The target is a cyanobacterial element excision factor XisI family protein: MESRYRYLNILETIIRDYYNWVNDANNDTDEYCLIIDRERGYFLLHSISWEGDRRYDRTMIFVRLKNDKIWIETDETKRGITPDLLQAGIPNTEIVLGFLPPSKRPLSDFALC

The starting nanobody, numbered sequentially along its chain: EVQLVESGGGLVQPGGSLRLSCAASGRTKRLAAMAWFRQAPGQEREFVAGIEDYNDYTLYADSVRGRFTNSRDNSKNTLYLQMNSLRAEDTAVYYCAAERIDGASSGWGPEDFDYWGQGTLVTVSS

Here is the predicted structure of the unmutated complex.
């Protein structure tokens, strides 16, 4: 209970900081959608942008609480959000790299599931 | 559109130093990352150093770590590469590259960057 609330706050802070940064750089052709469902533990940053007549519609960050662990489903940042999670005191055993197939997760220092 | 113009290349002796500059112009507030790549004759373009704008995260290729320093001016429109302790194998054309925020990715390969400069030649020779 206390860990879940703490994790939700950490995740919200991380994703809102990135959202504020991308939105500060925004122009008329780009739209960034921040979607937070704390009850279900879903944190999603989505972008809709245009390059000429070509539309881009993609998820930039998707992180969720699942089975009392933090699942990183999508992370298009170069450094990654895992250093921020570790610095906030979340153990590596409570982080899952959801974007990796299960067969490759043992190669990481993070949880399998 | 973003234009990138490199400068500062030249001839330098082994052990010497050189500072490259990359001036970015145009819609530069939409850049997620900037990086230096280099290409020696007969070789593929290779990553040298990069900076992610969001958190100033900096990454260096193993071959240059400790010798090269990547930085930006306060406007974030000029990328610098300070090259110290230069070696003959550092001889290459050095390219500046930039990535759009709306196309941002986790990779540091040439395929991850949207804009490229024309390059500046660095020759390390006695």
């Amino acid at each position: 209970m206390e860990s879940r609330y703490r994790y939700l706050n950490i995740l919200e802070t991380i994703i809102r900081d990135y959202y504020n940064w991308v939105n500060d750089a925004n122009n008329d052709t780009d739209e960034y959608c921040l979607i937070i469902d704390r009850e279900r533990g879903y944190f999603l940053l989505h972008s809709i942008s245009w390059e000429g007549d070509r539309r881009y519609d993609r998820t930039m960050i998707f992180v969720r609480l699942k089975n009392d662990k933090i699942w990183i489903e999508t992370d298009e940042t170069k450094r990654g959000i895992t250093p921020d999670l570790l610095q906030a005191g979340i153990p590596n055993t409570e982080i899952v790299l959801g974007f990796l197939p299960p067969s490759k997760r043992p190669l990481s220092d993070f949880a399998l599931c | 559109e973003v234009q990138l113009v490199e400068s500062g290349g030249g001839l330098v002796q082994p052990g010497g130093s050189l500072r490259l500059s990359c001036a970015a112009s145009g819609r530069t507030k939409r850049l997620a990352a900037m990086a230096w790549f280099r290409q020696a004759p007969g070789q593929e373009r290779e990553f040298v150093a990069g900076i992610e704008d969001y958190n100033d995260y900096t990454l260096y290729a193993d071959s240059v770590r400790g010798r090269f320093t990547n930085s930006r001016d306060n406007s974030k429109n000029t990328l610098y590469l300070q090259m110290n302790s230069l070696r003959a194998e550092d001889t290459a054309v050095y390219y500046c590259a930039a990535e759009r925020i709306d196309g941002a990715s986790s990779g540091w390969g040439p395929e991850d960057f949207d804009y490229w400069g024309q390059g500046t030649l660095v020759t390390v020779s006695s």

Every structure and binding outcome here is computed rather than measured.

The first design makes R30→E in the binder's CDR1, where the arginine rests against target N27. Predicted binding is sharply down versus the starting nanobody, and no reliable pose emerges. Glutamate may be repelled by nearby acidic residues such as target D30.

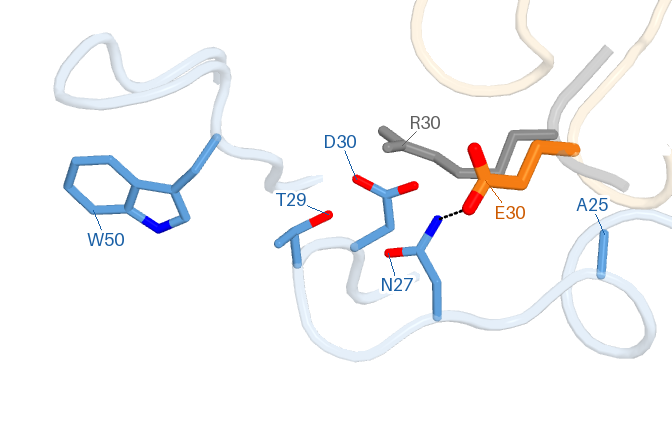
R30→E near target N27 and D30, with the old side chain gray, the new one orange and target residues blue. The close-ups each come from a single predicted structure, whose polar contacts are dashed; the text follows the consensus of the predictions, so the two can differ.

Two mutations are made to the binder, R100→S and F113→H. R100 forms a salt bridge with target E51, while F113 grazes target K78. The predicted outcome is a steep decline. The binder cannot be placed confidently, and either the missing charge or a disturbed CDR3 base could be responsible.

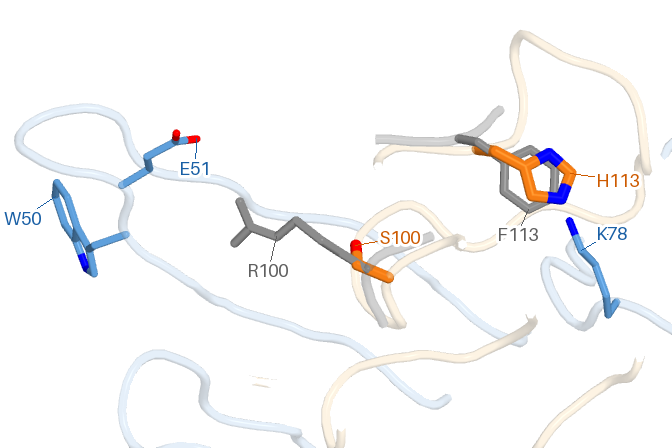
R100→S and F113→H, with target W50, E51 and K78.

Binder N55 lightly touches target R79, and binder Y57 lies against K78 and R79. When N55→T and Y57→L are introduced, modelled binding declines. T55 now packs against R79 and binder R100 meets target Y56, but L57 has no lasting contact, and binder E52 and D53 lose hydrogen bonds. The tyrosine may help hold CDR2 in place.

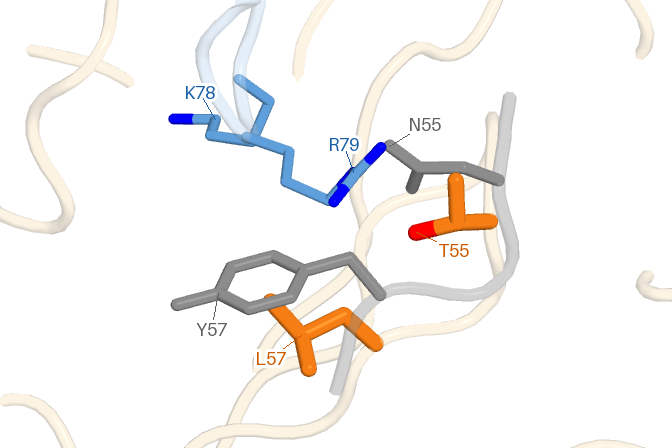
N55→T and Y57→L beside target K78 and R79.

A33→Y and R100→Y replace an alanine touching target K78 and the arginine paired with target E51. For this variant, we'd expect much weaker binding than the running best's. No dependable pose is found. Crowding at K78 and loss of the salt bridge are both plausible causes.

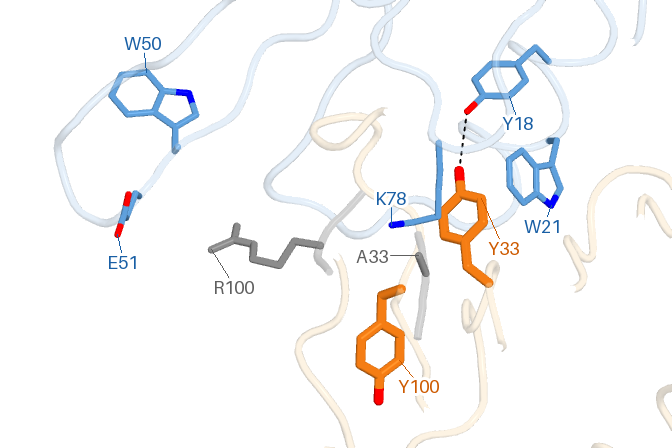
A33→Y and R100→Y, with target W21, E51 and K78.

Next come G103→E and A104→G on the binder. G103 skims target R58, and the backbone of A104 hydrogen-bonds to it. Predicted binding is down. G104 keeps that bond and E103 only brushes target Y56 and R58, so the contacts do not explain the decline.

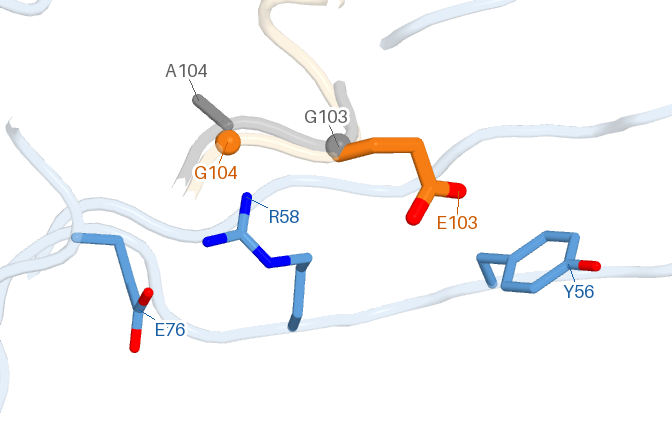
G103→E and A104→G near target Y56, R58 and E76.

The binder receives L31→V and D112→G, at residues that scarcely reach target W21 and K78, respectively. The computed outcome is essentially no change, and the starting nanobody remains the running best. V31 has no stable contact, while the backbone of G112 bonds to K78. Elsewhere, new hydrogen bonds and lost packing may offset each other.

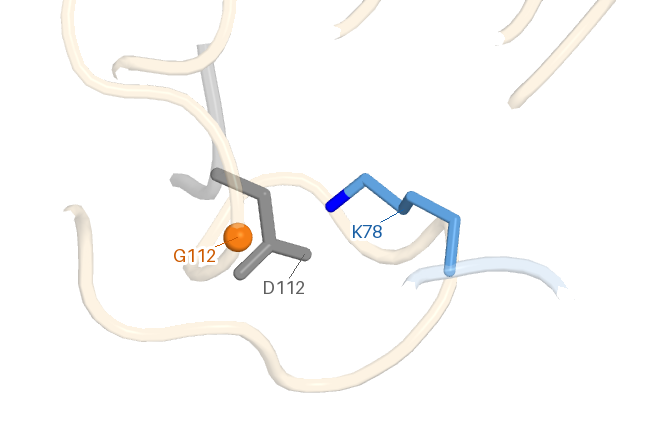
D112→G beside target K78.

Binder I101 nestles against target W21, V22 and Y32, and binder S105 bonds through its backbone to target K78. With I101→M and S105→Q, predicted binding falls steeply. The pose becomes uncertain. Flexible methionine may fit this hydrophobic patch less well than branched isoleucine, though glutamine could also be at fault.

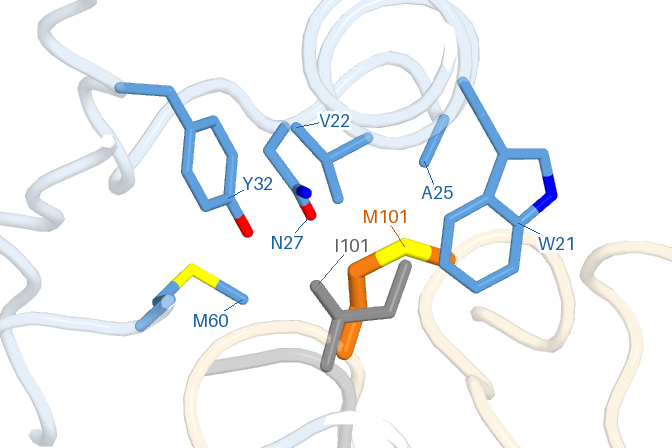
I101→M among target W21, V22 and Y32.

D53→K replaces an aspartate that packs against and hydrogen-bonds to target W21, and R100→K replaces the partner of target E51. We'd expect this variant to bind more strongly, and it becomes the running best. K53 still lies against W21, K100 has no steady contact, and binder D102 gains a hydrogen bond to target Y32. Lysine's hydrocarbon stem may suit the tryptophan ring, but neither mutation is tested alone.

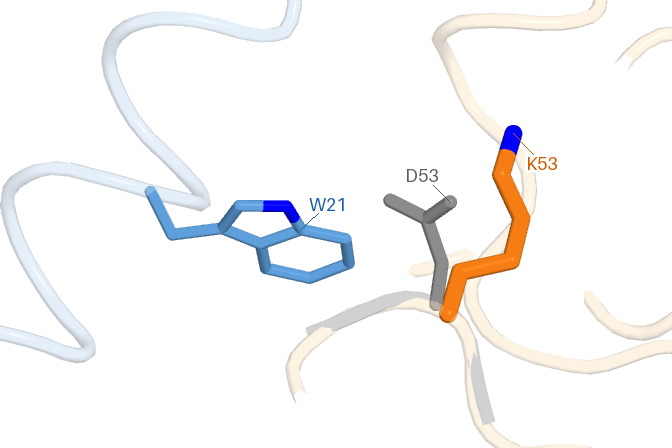
D53→K beside target W21.

R30→H and A104→Q alter the arginine that leans on and hydrogen-bonds to target N27 and the alanine whose backbone bonds to target R58. Predicted binding is far below the running best's. No trustworthy pose results. Histidine may lack the necessary reach or charge, or glutamine may crowd the loop.

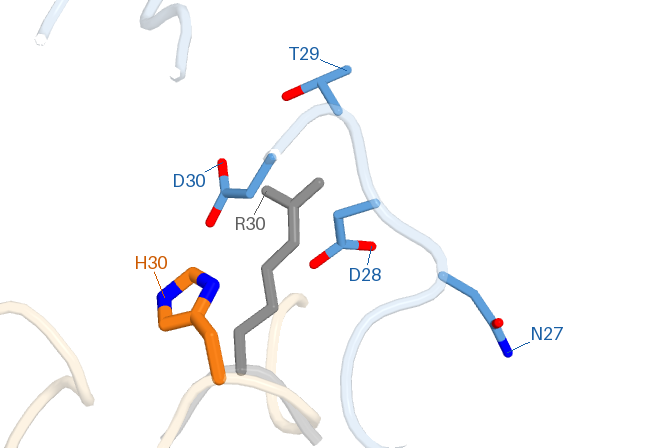
R30→H near target N27, D28, T29 and D30.

The binder is given D102→R and W108→Y. D102 hydrogen-bonds to target Y32 and R58 but sits against the like-charged target D30, while W108 packs against target K78. The predicted outcome is a large decline, with no clear placement. Although arginine removes the charge conflict, it may be too bulky, or tyrosine may cover K78 poorly.

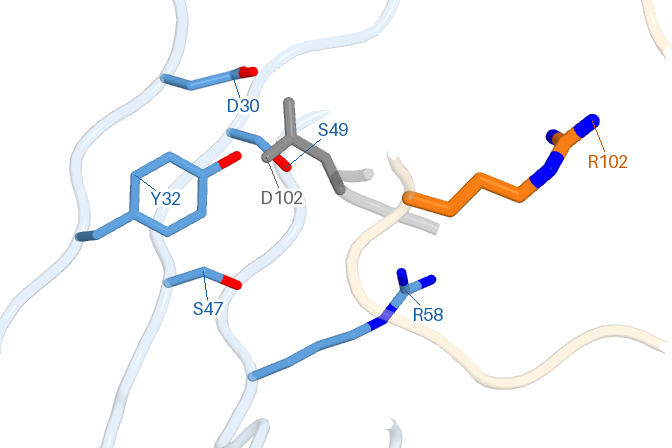
D102→R among target D30, Y32 and R58.

Binder Y54 lies along a target helix, touching D17, Y18 and W21. When Y54→K is introduced, modelled binding declines. Lysine keeps those neighbours and adds a salt bridge to D17, but binder E52, I101 and D102 lose hydrogen bonds. The aromatic ring probably helps seat the loops in a way that the new charge pair cannot.

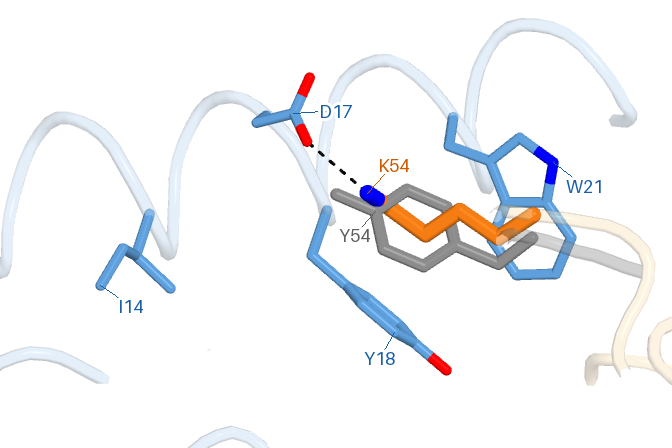
Y54→K against target D17, Y18 and W21.

K29→W changes a CDR1 residue that only grazes target A25 and N26. We'd expect far weaker binding from this variant. No convincing complex forms. A large ring may not fit here, and lysine's charge may matter near this acidic stretch even with little direct contact.

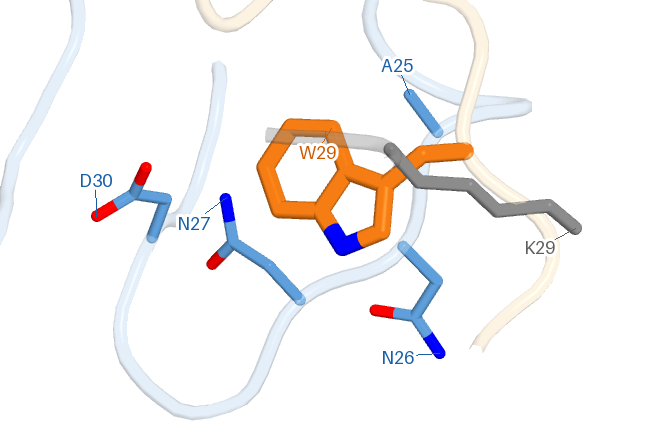
K29→W near target A25, N26, N27 and D30.

R30→E returns alongside S105→D, changing the binder residues that hydrogen-bond to target N27 and K78. Computed binding is heavily down, and the pose is unresolved. R30→E was damaging alone in the starting nanobody, so this says little about aspartate at 105.

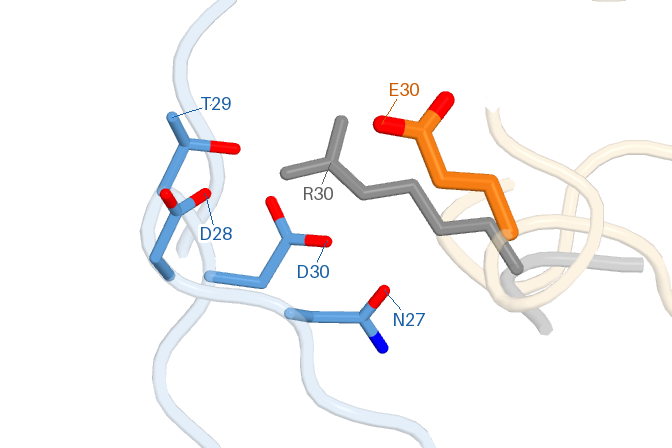
R30→E laid onto the earlier design's pose, near target N27 and D30.

A single mutation, G107→R, is made where the binder's backbone hydrogen-bonds to target K78. The predicted outcome is an improvement, and the mutation is carried forward. The backbone bond persists, while binder R30 stops packing against target N27. No new contact explains the gain, though a positive charge may complement nearby target E76.

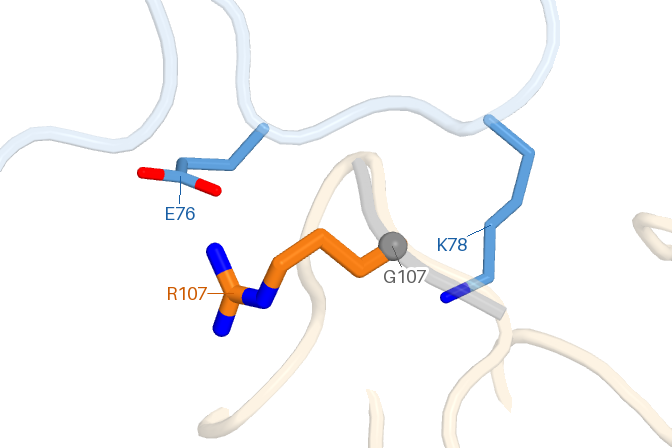
G107→R beside target E76 and K78.

Binder R30 now forms a salt bridge with target D30, and binder S105 retains its backbone bond to target K78. When R30→I and S105→Q are introduced, predicted binding drops sharply, leaving no reliable pose. Removing the positive charge is a plausible cause, consistent with the other replacements of R30, but glutamine may contribute.

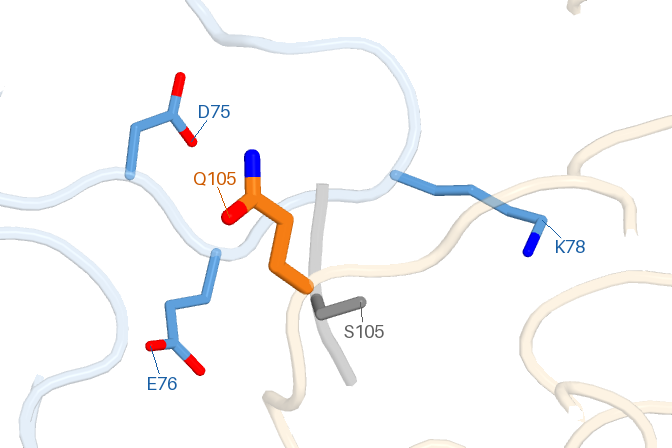
S105→Q near target D75, E76 and K78.

K53→L changes the lysine resting on target W21, and D102→S removes the acid next to target D30. We'd expect stronger binding, and this design becomes the running best. L53 packs against W21 and S102 preserves the backbone bond to target R58, although binder K29 loses its packing with target A25. Relief of charge repulsion, a more hydrophobic partner for tryptophan, or both may account for the gain.

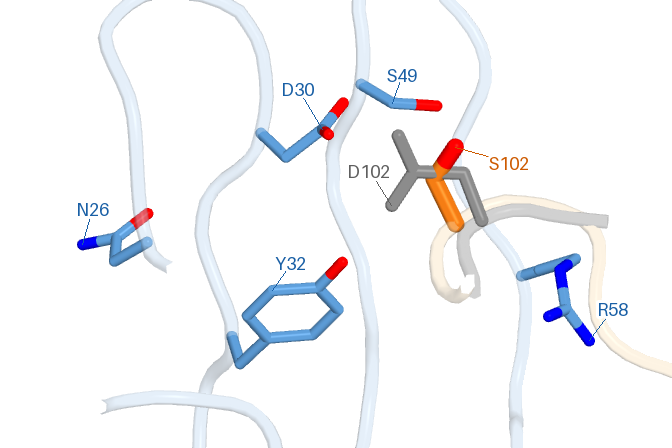
D102→S among target D30, Y32 and R58.

Y57→E on the binder removes the ring lying against target K78 and R79. Predicted binding is far down. E57 still touches R79 but not K78, which binder A33 now meets. Binder E52 loses its bond to the K78 backbone, and binder K29 its salt bridge with target D24. As with leucine earlier, the ring seems hard to replace, even with a complementary charge.

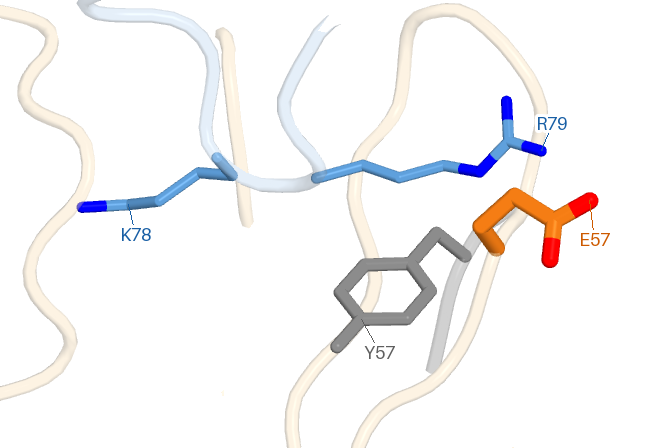
Y57→E beside target K78 and R79.

S105→Q and R107→E change two binder residues whose backbones bond to target K78. The predicted outcome is a large decline. E107 keeps its bond, while Q105 instead bonds to the backbone of target D75 and touches E76. Binder S106 gains a bond to K78 but loses one to E76, and binder A104 releases target R58. The loop may have shifted, and E76 may repel the new glutamate.

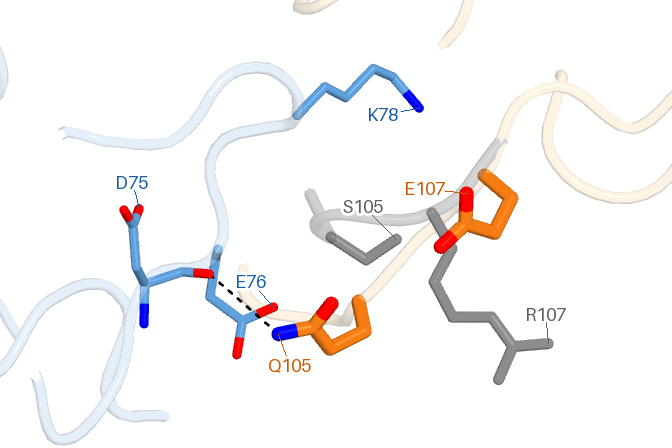
S105→Q and R107→E, with target D75, E76 and K78.

The best design overall carries D53→L, R100→K, D102→S and G107→R, and is predicted to bind far better than the starting nanobody, with a confidently modelled interface.

Its sequence is: EVQLVESGGGLVQPGGSLRLSCAASGRTKRLAAMAWFRQAPGQEREFVAGIELYNDYTLYADSVRGRFTNSRDNSKNTLYLQMNSLRAEDTAVYYCAAEKISGASSRWGPEDFDYWGQGTLVTVSS

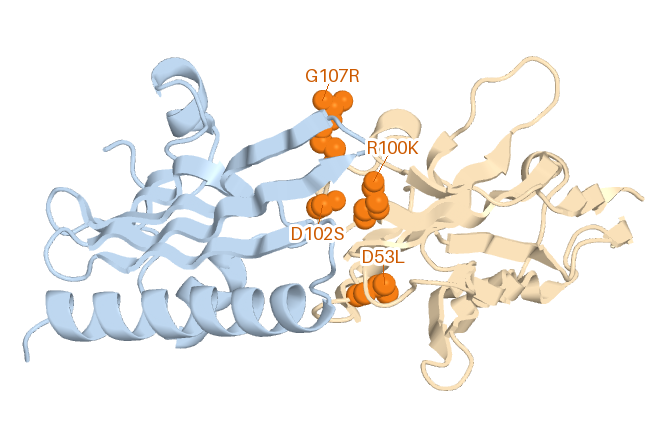
The final complex, with the target pale blue, the binder pale orange and side chains that differ from the start as orange spheres.

The predictions favor a binder that covers the target helix around W21 with nonpolar side chains: leucine at 53, tyrosine at 54 and isoleucine at 101. Around target K78 and R79, they favor keeping the rings of binder Y57 and W108, with E52 bonding to the target backbone and E99 pairing with K78, though those two acids are never varied.

The CDR3 backbone carries hydrogen bonds to target R58, E76 and K78. Small residues at binder 102 to 105 appear to suit this arrangement, with arginine preferred at 107. Positive side chains at binder 29, 30 and 100 complement the target surface around D24, N27, D30 and E51.

The clearest things to avoid, each tested alone, are tryptophan at 29, glutamate at 30 or 57, and lysine at 54. Glutamine at 105 is also suspect, although it always appears with another mutation. On this target, the predictions favor keeping an aromatic contact over trading it for a possible salt bridge.